The surface that the binder covers is mostly helical: greasy and aromatic side chains, tryptophan and phenylalanine among them, lie close to a run of glutamates, with loop residues at the edge. It belongs to an RNA polymerase sigma factor, one of the bacterial proteins that guide the polymerase to its promoters. The binder was a minibinder with a helix, a long loop, a second helix and a third.

The target's sequence: MVFEEIYELYWQRIFRLCMGYVNDTELAQDLAQETFIIVWQQLPKFRNESSIGTWIFRIASNNCLRQIEKEKKFAKADLPVNLEEKKQESMEPQIQMLYQYISQLPETDRIIISLELEEVKQAEIAHIVGLSESNIRVKIHRIKEKLTQKFKENGF

The starting binder: QSLLERFASLLSKLVALEEEYNKNNGGEESYSYVHPFFLVYMKARRASESDDDDDSEEAREELERAEAALQAYIRELEAKLQ

Structure prediction before any mutation:
Amino acid sequence: MVFEEIYELYWQRIFRLCMGYVNDTELAQDLAQETFIIVWQQLPKFRNESSIGTWIFRIASNNCLRQIEKEKKFAKADLPVNLEEKKQESMEPQIQMLYQYISQLPETDRIIISLELEEVKQAEIAHIVGLSESNIRVKIHRIKEKLTQKFKENGF
Amino acid sequence: QSLLERFASLLSKLVALEEEYNKNNGGEESYSYVHPFFLVYMKARRASESDDDDDSEEAREELERAEAALQAYIRELEAKLQ
């Protein structure tokens, strides 16, 4: 498991989790980057007690939950280098609405539905957030029902 | 030691120093200088795996300039921790 392969495989999925949590592109990029800095540091100590994906999603989820009470400011430092090649993607209205809705949920529910949308198994979600699997199943069902209704009402 | 390996070592040192600094300052509000340097490092890593010679040279030059700035930030933070 080489870090570069992990970074490429999981960057977009972690970014989407962070977007659902904060609904802010710059902050979500910073949270995703911080997640991968932690992964980069801790990968030599990873013991395969879970899948690599579950491990990364746990780090990202914990990072998001810690962020809710604190605003982290990540410097655009006065570097002697040019960092202009950040890609800014426009989002489809459906995707914007999704993140707007998710980010208004209670903090733990944001994590639960974002992990479900990234196809993390519900047993793993339960372990990450510390709830029963049946509680997770009920919460996911309710959130998905409301998402479907909201998209219908907005013609998506 | 390659430029990438040297830079990675400096980055690891900065992360540890920032963790120590945040502990000493209560840890409630943090400002990380690691993120800009990590971006330059990752750009250089991706470029070194690419066959595009122009992108690789540009990323390497950026990494060389960033190394000096990274060393300066490390020295500054070390002074604050003493």

All the structures here were computed, and so was the direction of every change in binding; no measurement has confirmed them. The start itself had no complex model that could be trusted. Each variant was built on the best design up to that point, which I'll call the parent.

The first variant carried S32P, in the binder's loop just before helix 2. It ranked lower than the start in the predictions, so S32 stayed. Neither model placed the binder reliably, so no contacts were available to explain the drop. Proline stiffens a chain, and that may have suited this loop poorly, but this is only an inference.

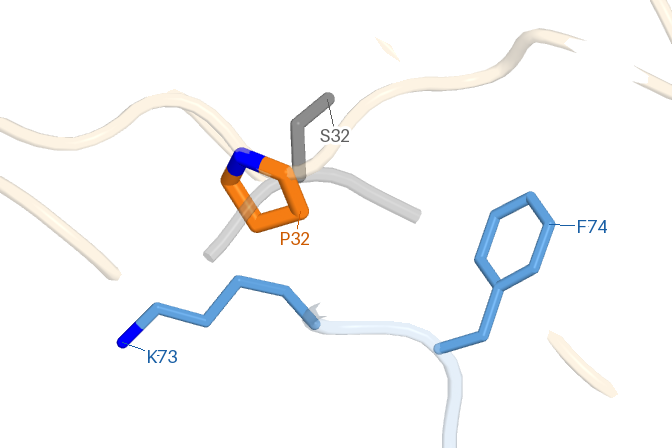
S32P in the binder's loop, with the old side chain in gray, the new one in orange and the target's K73 and F74 in blue. Throughout, dashed lines are the polar contacts of just the one model drawn; some don't hold up in repeat predictions, and the text doesn't count them.

Next came V15I, in the middle of helix 1. This variant ranked higher by prediction and became the parent. The start gave no dependable contacts at V15, but in the new model I15 rested against the target's W40 and Q41. Isoleucine is slightly larger than valine and just as greasy, so it probably offered W40 a little more surface.

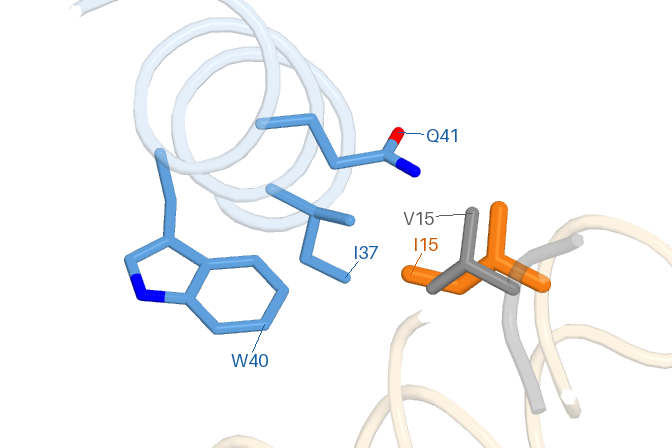
V15I in helix 1 of the binder, beside the target's I37, W40 and Q41.

The third variant combined four mutations: A8L in helix 1, G26R in the loop, and F38H and R45L in helix 2. It ranked much lower in the predictions, and the parent was kept. In the parent, F38 sat against the target's F3, I37 and W40, R45 paired its positive charge with E4, A8 touched W40 only lightly, and G26 had no lasting contact. The variant's binding pose could not be trusted. Losing the greasy ring of F38 and the charge of R45 may both have hurt, but the four changes came together and none can be blamed alone.

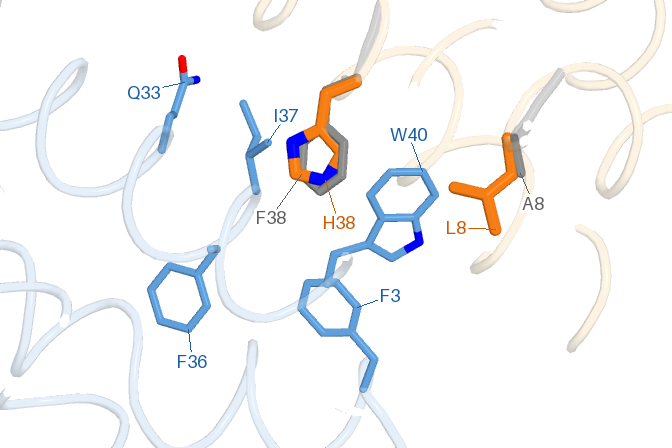
F38H and A8L laid onto the earlier design's pose, near the target's F3, Q33, F36, I37 and W40.

L11T changed a single residue on helix 1. The predicted effect was strongly negative, and L11 stayed. In the parent, L11 lay against the target's W40; with threonine, the model no longer gave a dependable pose. Threonine is smaller and more polar, which probably made it a weaker partner for that large aromatic ring.

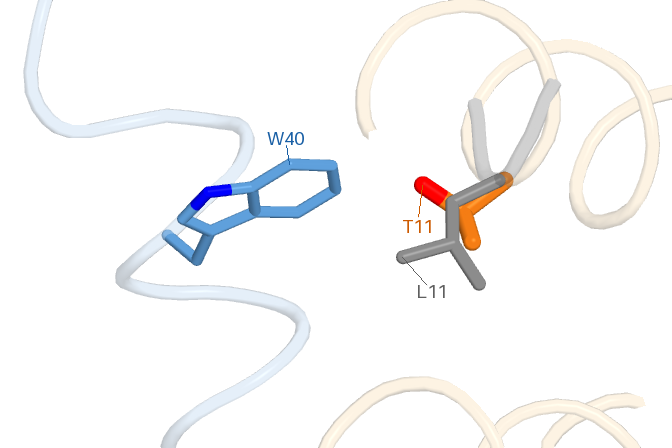
L11T laid onto the earlier design's pose, with the target's W40.

Another set of four followed: L11F and I15M on helix 1, Y31F in the loop, and R45E on helix 2. It ranked far below the parent by prediction and was dropped. The parent's L11 and I15 both leaned on W40, and I15 also reached Q41. R45 held its salt bridge to the target's E4, while Y31 had no stable partner. R45E put a negative charge where a positive one had faced a glutamate, a likely source of repulsion, though the set cannot show how much each mutation cost.

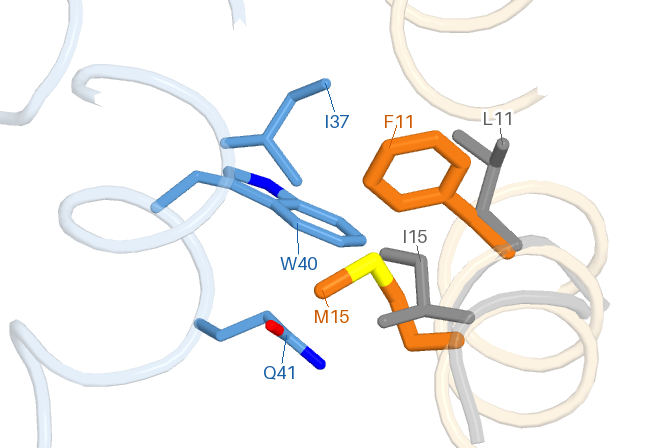
I15M and L11F laid onto the earlier design's pose, with the target's I37, W40 and Q41.

Then Y41K, on helix 2. Its predicted binding ranked far lower, so the parent kept its tyrosine. Y41 had been stacked up against the target's W40, and the lysine variant had no reliable pose. The likely reason is that an aromatic ring suits W40 better than a flexible, charged chain does.

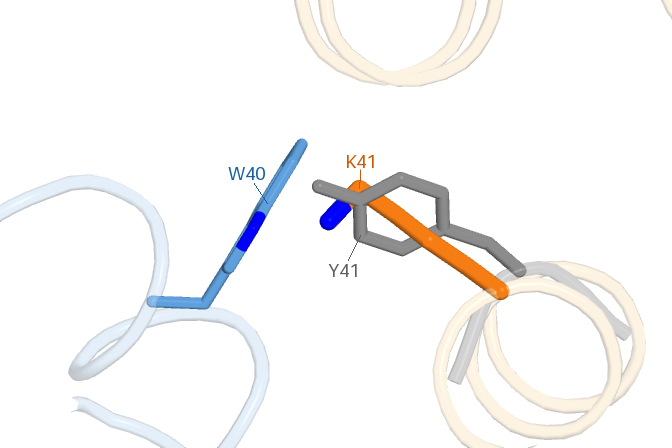
Y41K laid onto the earlier design's pose, beside the target's W40.

V34A trimmed a side chain at the start of helix 2. This variant ranked lower in the predictions, and V34 remained. The parent's valine had touched the target's I37, a contact between two greasy residues. Alanine is also nonpolar but smaller, so it probably filled less of the space beside I37.

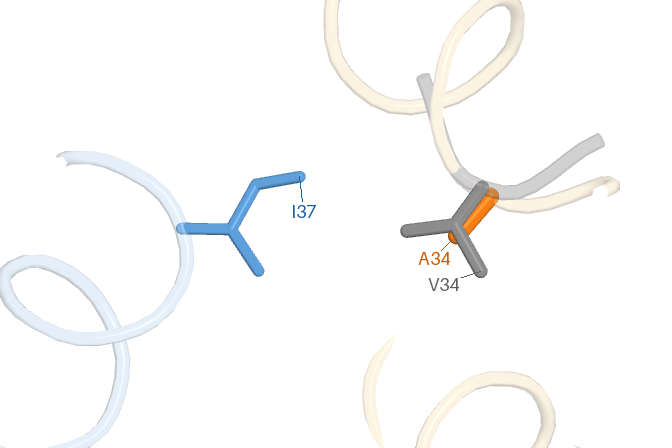
V34A laid onto the earlier design's pose, with the target's I37.

M42R came next, further along helix 2. The prediction was strongly negative, and M42 was retained. In the parent, M42 met the target's F3. Glutamates lie nearby, so a positive charge might have looked welcome, yet the model lost its trusted pose. I would infer that a greasy contact with F3 mattered more here than an added charge.

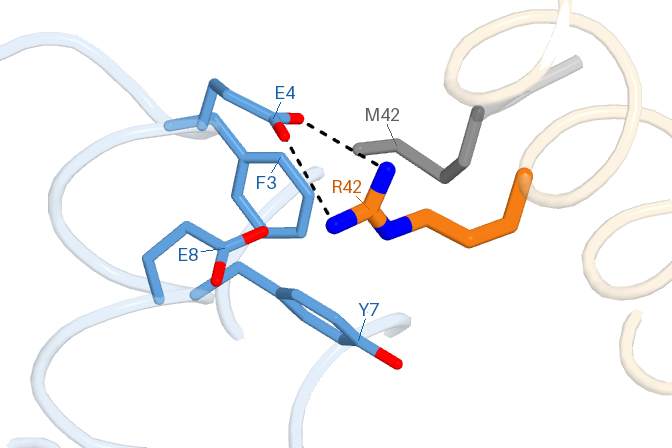
M42R in helix 2 of the binder, near the target's F3, E4, Y7 and E8.

In S12G, a helix 1 serine became glycine. It ranked much lower by prediction, and the parent was unchanged. S12 made only slight contact with W40, so the lost contact hardly accounts for a drop of that size. Glycine makes a helix more flexible, and a less steady helix 1 is one possible explanation.

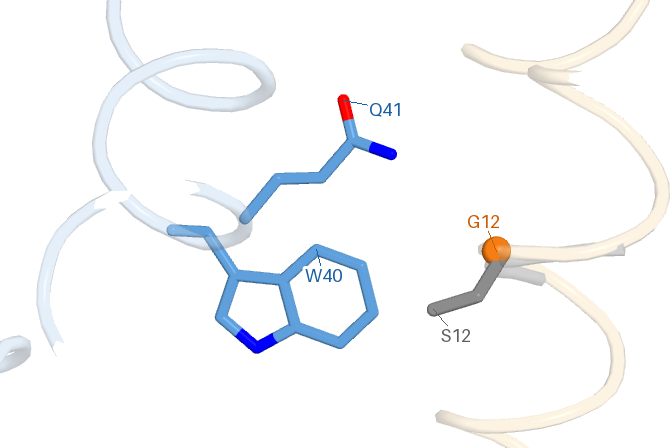
S12G laid onto the earlier design's pose, with the target's W40 and Q41.

The loop mutation E29K reversed a charge. On this parent its predicted effect was strongly negative, so E29 stayed. E29 had made no lasting contact with the target, and the variant gave no trustworthy pose. The contacts therefore do not explain the loss.

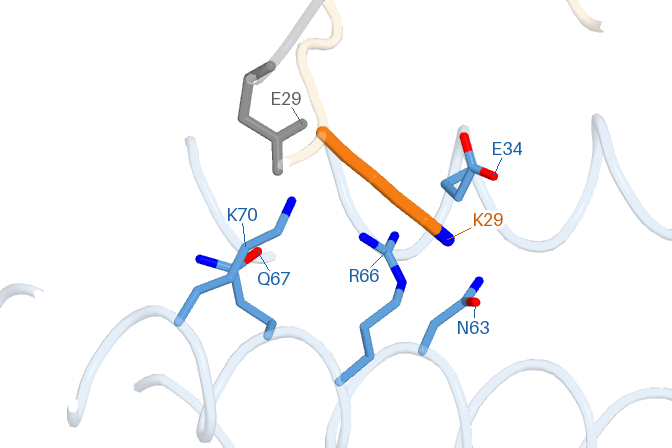
E29K laid onto the earlier design's pose, near the target's E34, N63, R66, Q67 and K70.

Y31R also changed the loop. It ranked about level with the parent in the predictions and was not carried forward. Y31 had no stable partner before; R31 lay against the target's K73 and A75, and the binder's E62 gained a contact with V81. These extra contacts brought no predicted gain, perhaps because arginine and K73 are both positively charged.

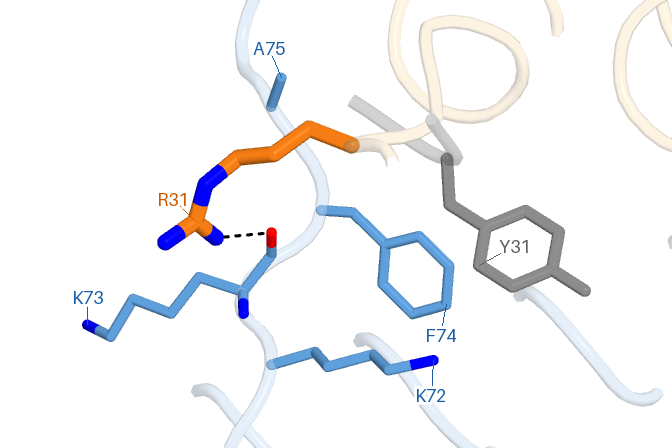
Y31R, with the old binder laid onto the new pose, near the target's K72, K73, F74 and A75.

A8L, seen earlier within a set, now stood alone on helix 1. It ranked far lower by prediction, and A8 was kept. This mutation was therefore enough by itself to cause a large predicted loss on this parent. A8 had touched W40 lightly, and the bulkier leucine may simply have been too large for the space there.

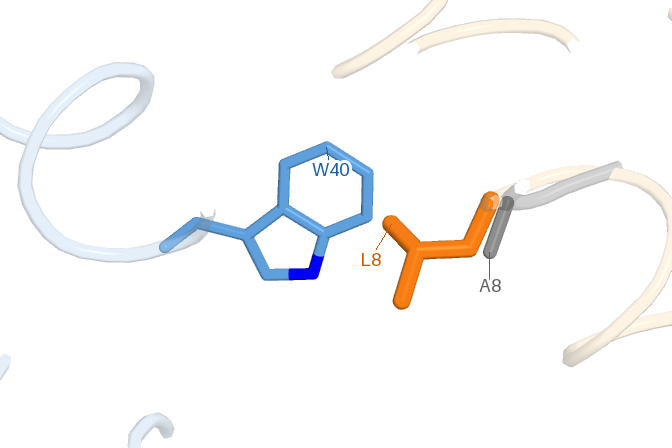
A8L laid onto the earlier design's pose, with the target's W40.

L39F swapped one greasy residue for another on helix 2. The predicted ranking was essentially unchanged, and the parent kept L39. The leucine had rested on the target's Q33. The phenylalanine made only faint contact with Q33, E84 and K86, so its larger ring found no firm new partner.

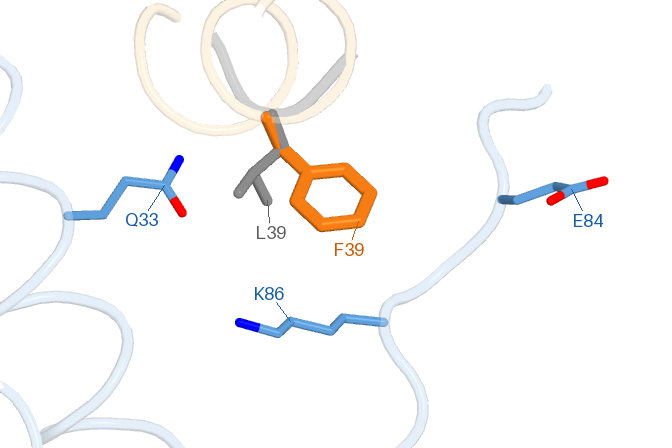
L39F, with the old binder laid onto the new pose, near the target's Q33, E84 and K86.

The next variant joined L11V on helix 1, E29D and Y31K in the loop, and L39Y on helix 2. It ranked lower than the parent in the predictions and went no further. The parent's L11 had met W40 and its L39 had met Q33, while E29 and Y31 had no lasting contacts. Valine is smaller than leucine, so L11V may have weakened the contact with W40, but the variant does not separate that from the other three changes.

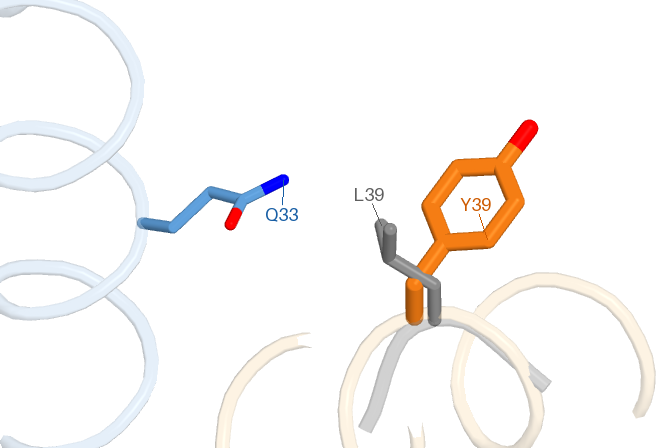
L39Y laid onto the earlier design's pose, with the target's Q33.

M42V returned to the helix 2 position that had faced F3. This variant ranked far higher by prediction and became the new parent. V42 kept F3 and also touched the target's E4, Y7 and E8. The whole pose shifted: S12 now hydrogen-bonded to W40, S32 to Q33 and H35 to Y7, while H35 let go of D30 and I37, and L39 let go of Q33. A compact greasy residue may have let helix 2 settle closer, though the shift makes it hard to tie the gain to V42's own contacts.

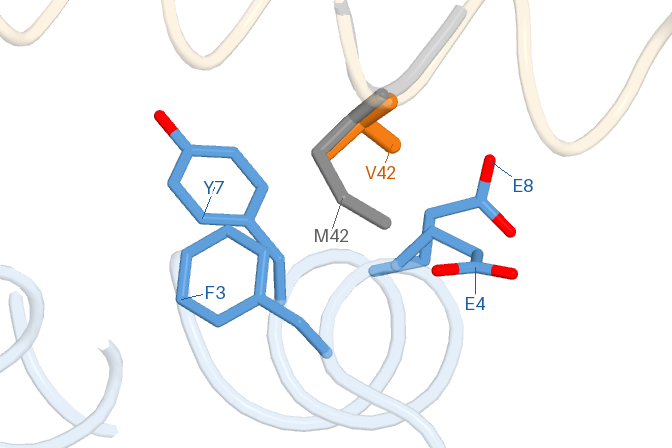
M42V, with the old binder laid onto the new pose, near the target's F3, E4, Y7 and E8.

On that parent, E19Q in helix 1 was combined with F38I, S48E and E49K in helix 2. The set ranked higher in the predictions and was carried forward whole. Q19 kept the hydrogen bond to Q41 that E19 had made. I38 still met F3, Y7 and I37 but gave up F36 and W40, and S48E touched nothing before or after. E49 had put a negative charge near the target's E4; K49 formed salt bridges with E4 and E5 instead. That reversal is the most plausible help, but the pose moved again, S32 lost its bond to Q33, and no single mutation can be credited.

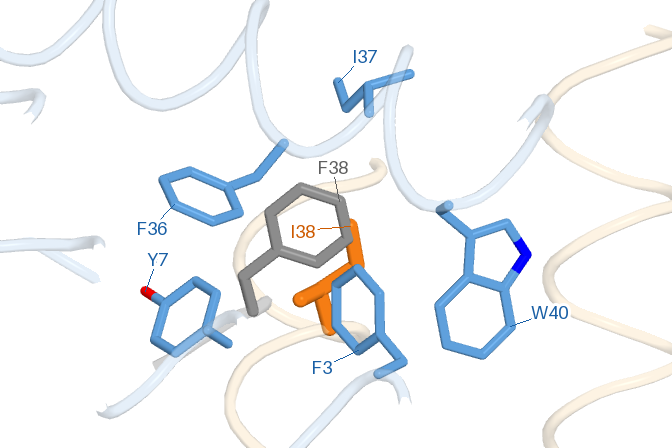
F38I in helix 2 of the binder, near the target's F3, Y7, F36, I37 and W40.

L11I, E29K and A44G came together, in helix 1, the loop and helix 2. This variant ranked higher by prediction and became the parent. I11 kept the contact with W40 that L11 had made. E29 had been lying against K73, and K29 gave that up; A44G touched nothing in either model. I38 regained W40, while K49 lost E4 and kept E5. E29K alone had ranked far lower on an older parent, so its effect may depend on its surroundings, and these contacts do not show which mutation helped.

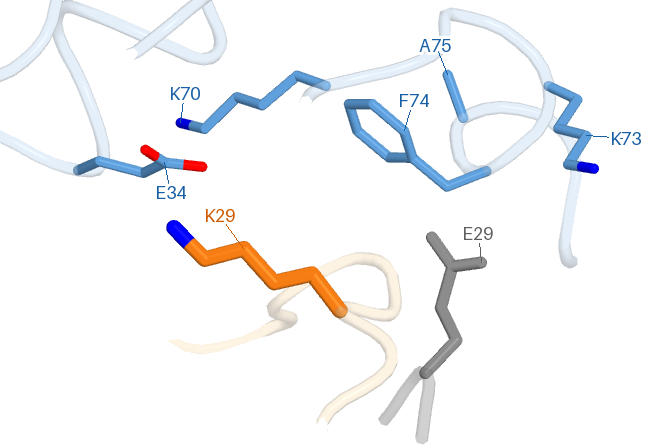
E29K in the binder's loop, near the target's E34, K70, K73, F74 and A75.

D53E, in helix 3, kept the charge and lengthened the side chain slightly. Its predicted ranking was about the same, so D53 stayed. Neither residue touched the target, which fits a change with so little effect.

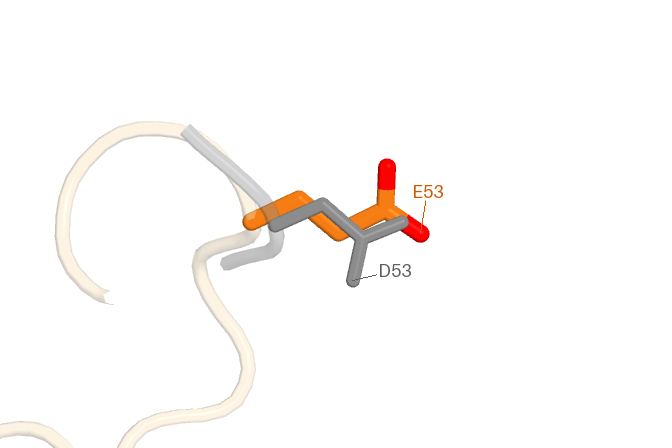
D53E, with the old binder laid onto the new pose; no target residue lies close enough to be drawn.

That left the parent with L11I, E29K and A44G as the best design overall, predicted to rank far above the start, and now with a confidently modelled interface.

The final binder: QSLLERFASLISKLIALEQEYNKNNGGEKSYSYVHPFILVYVKGRRAEKSDDDDDSEEAREELERAEAALQAYIRELEAKLQ

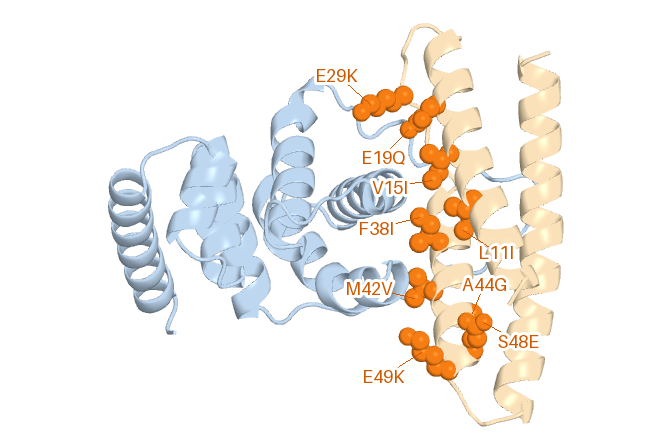
The whole final complex, with the target in pale blue, the binder in pale orange and the side chains that differ from the start as orange spheres.

What does this target want from a binder? The predictions favor a greasy face built around W40 and F3. On helix 1, positions 11 and 15 carried it with isoleucine, and position 8 wanted to stay small. On helix 2, valine suited positions 34 and 42, and tyrosine suited 41; lysine at 41 and arginine at 42 were both predicted to cost a great deal. Isoleucine served at 38, though it arrived in a set.

Around that core, polar and positive residues suited the edges. S12 and Q19 hydrogen-bonded to W40 and Q41, and H35 to Y7. R45 lay against E4, while R46 and K49 paired with E8 and E5. The predictions favor keeping positive charge facing those glutamates, although the changes at 45 and 49 were only seen in combination.

The things to avoid are extra bulk at 8, glycine at 12, proline at 32, and polar or charged replacements in the greasy core. Position 29 needs care, since the same lysine appeared in both a much lower-ranked variant and a higher-ranked one. Positions 39 and 53 tolerated the single changes seen here, but neither offered a predicted gain.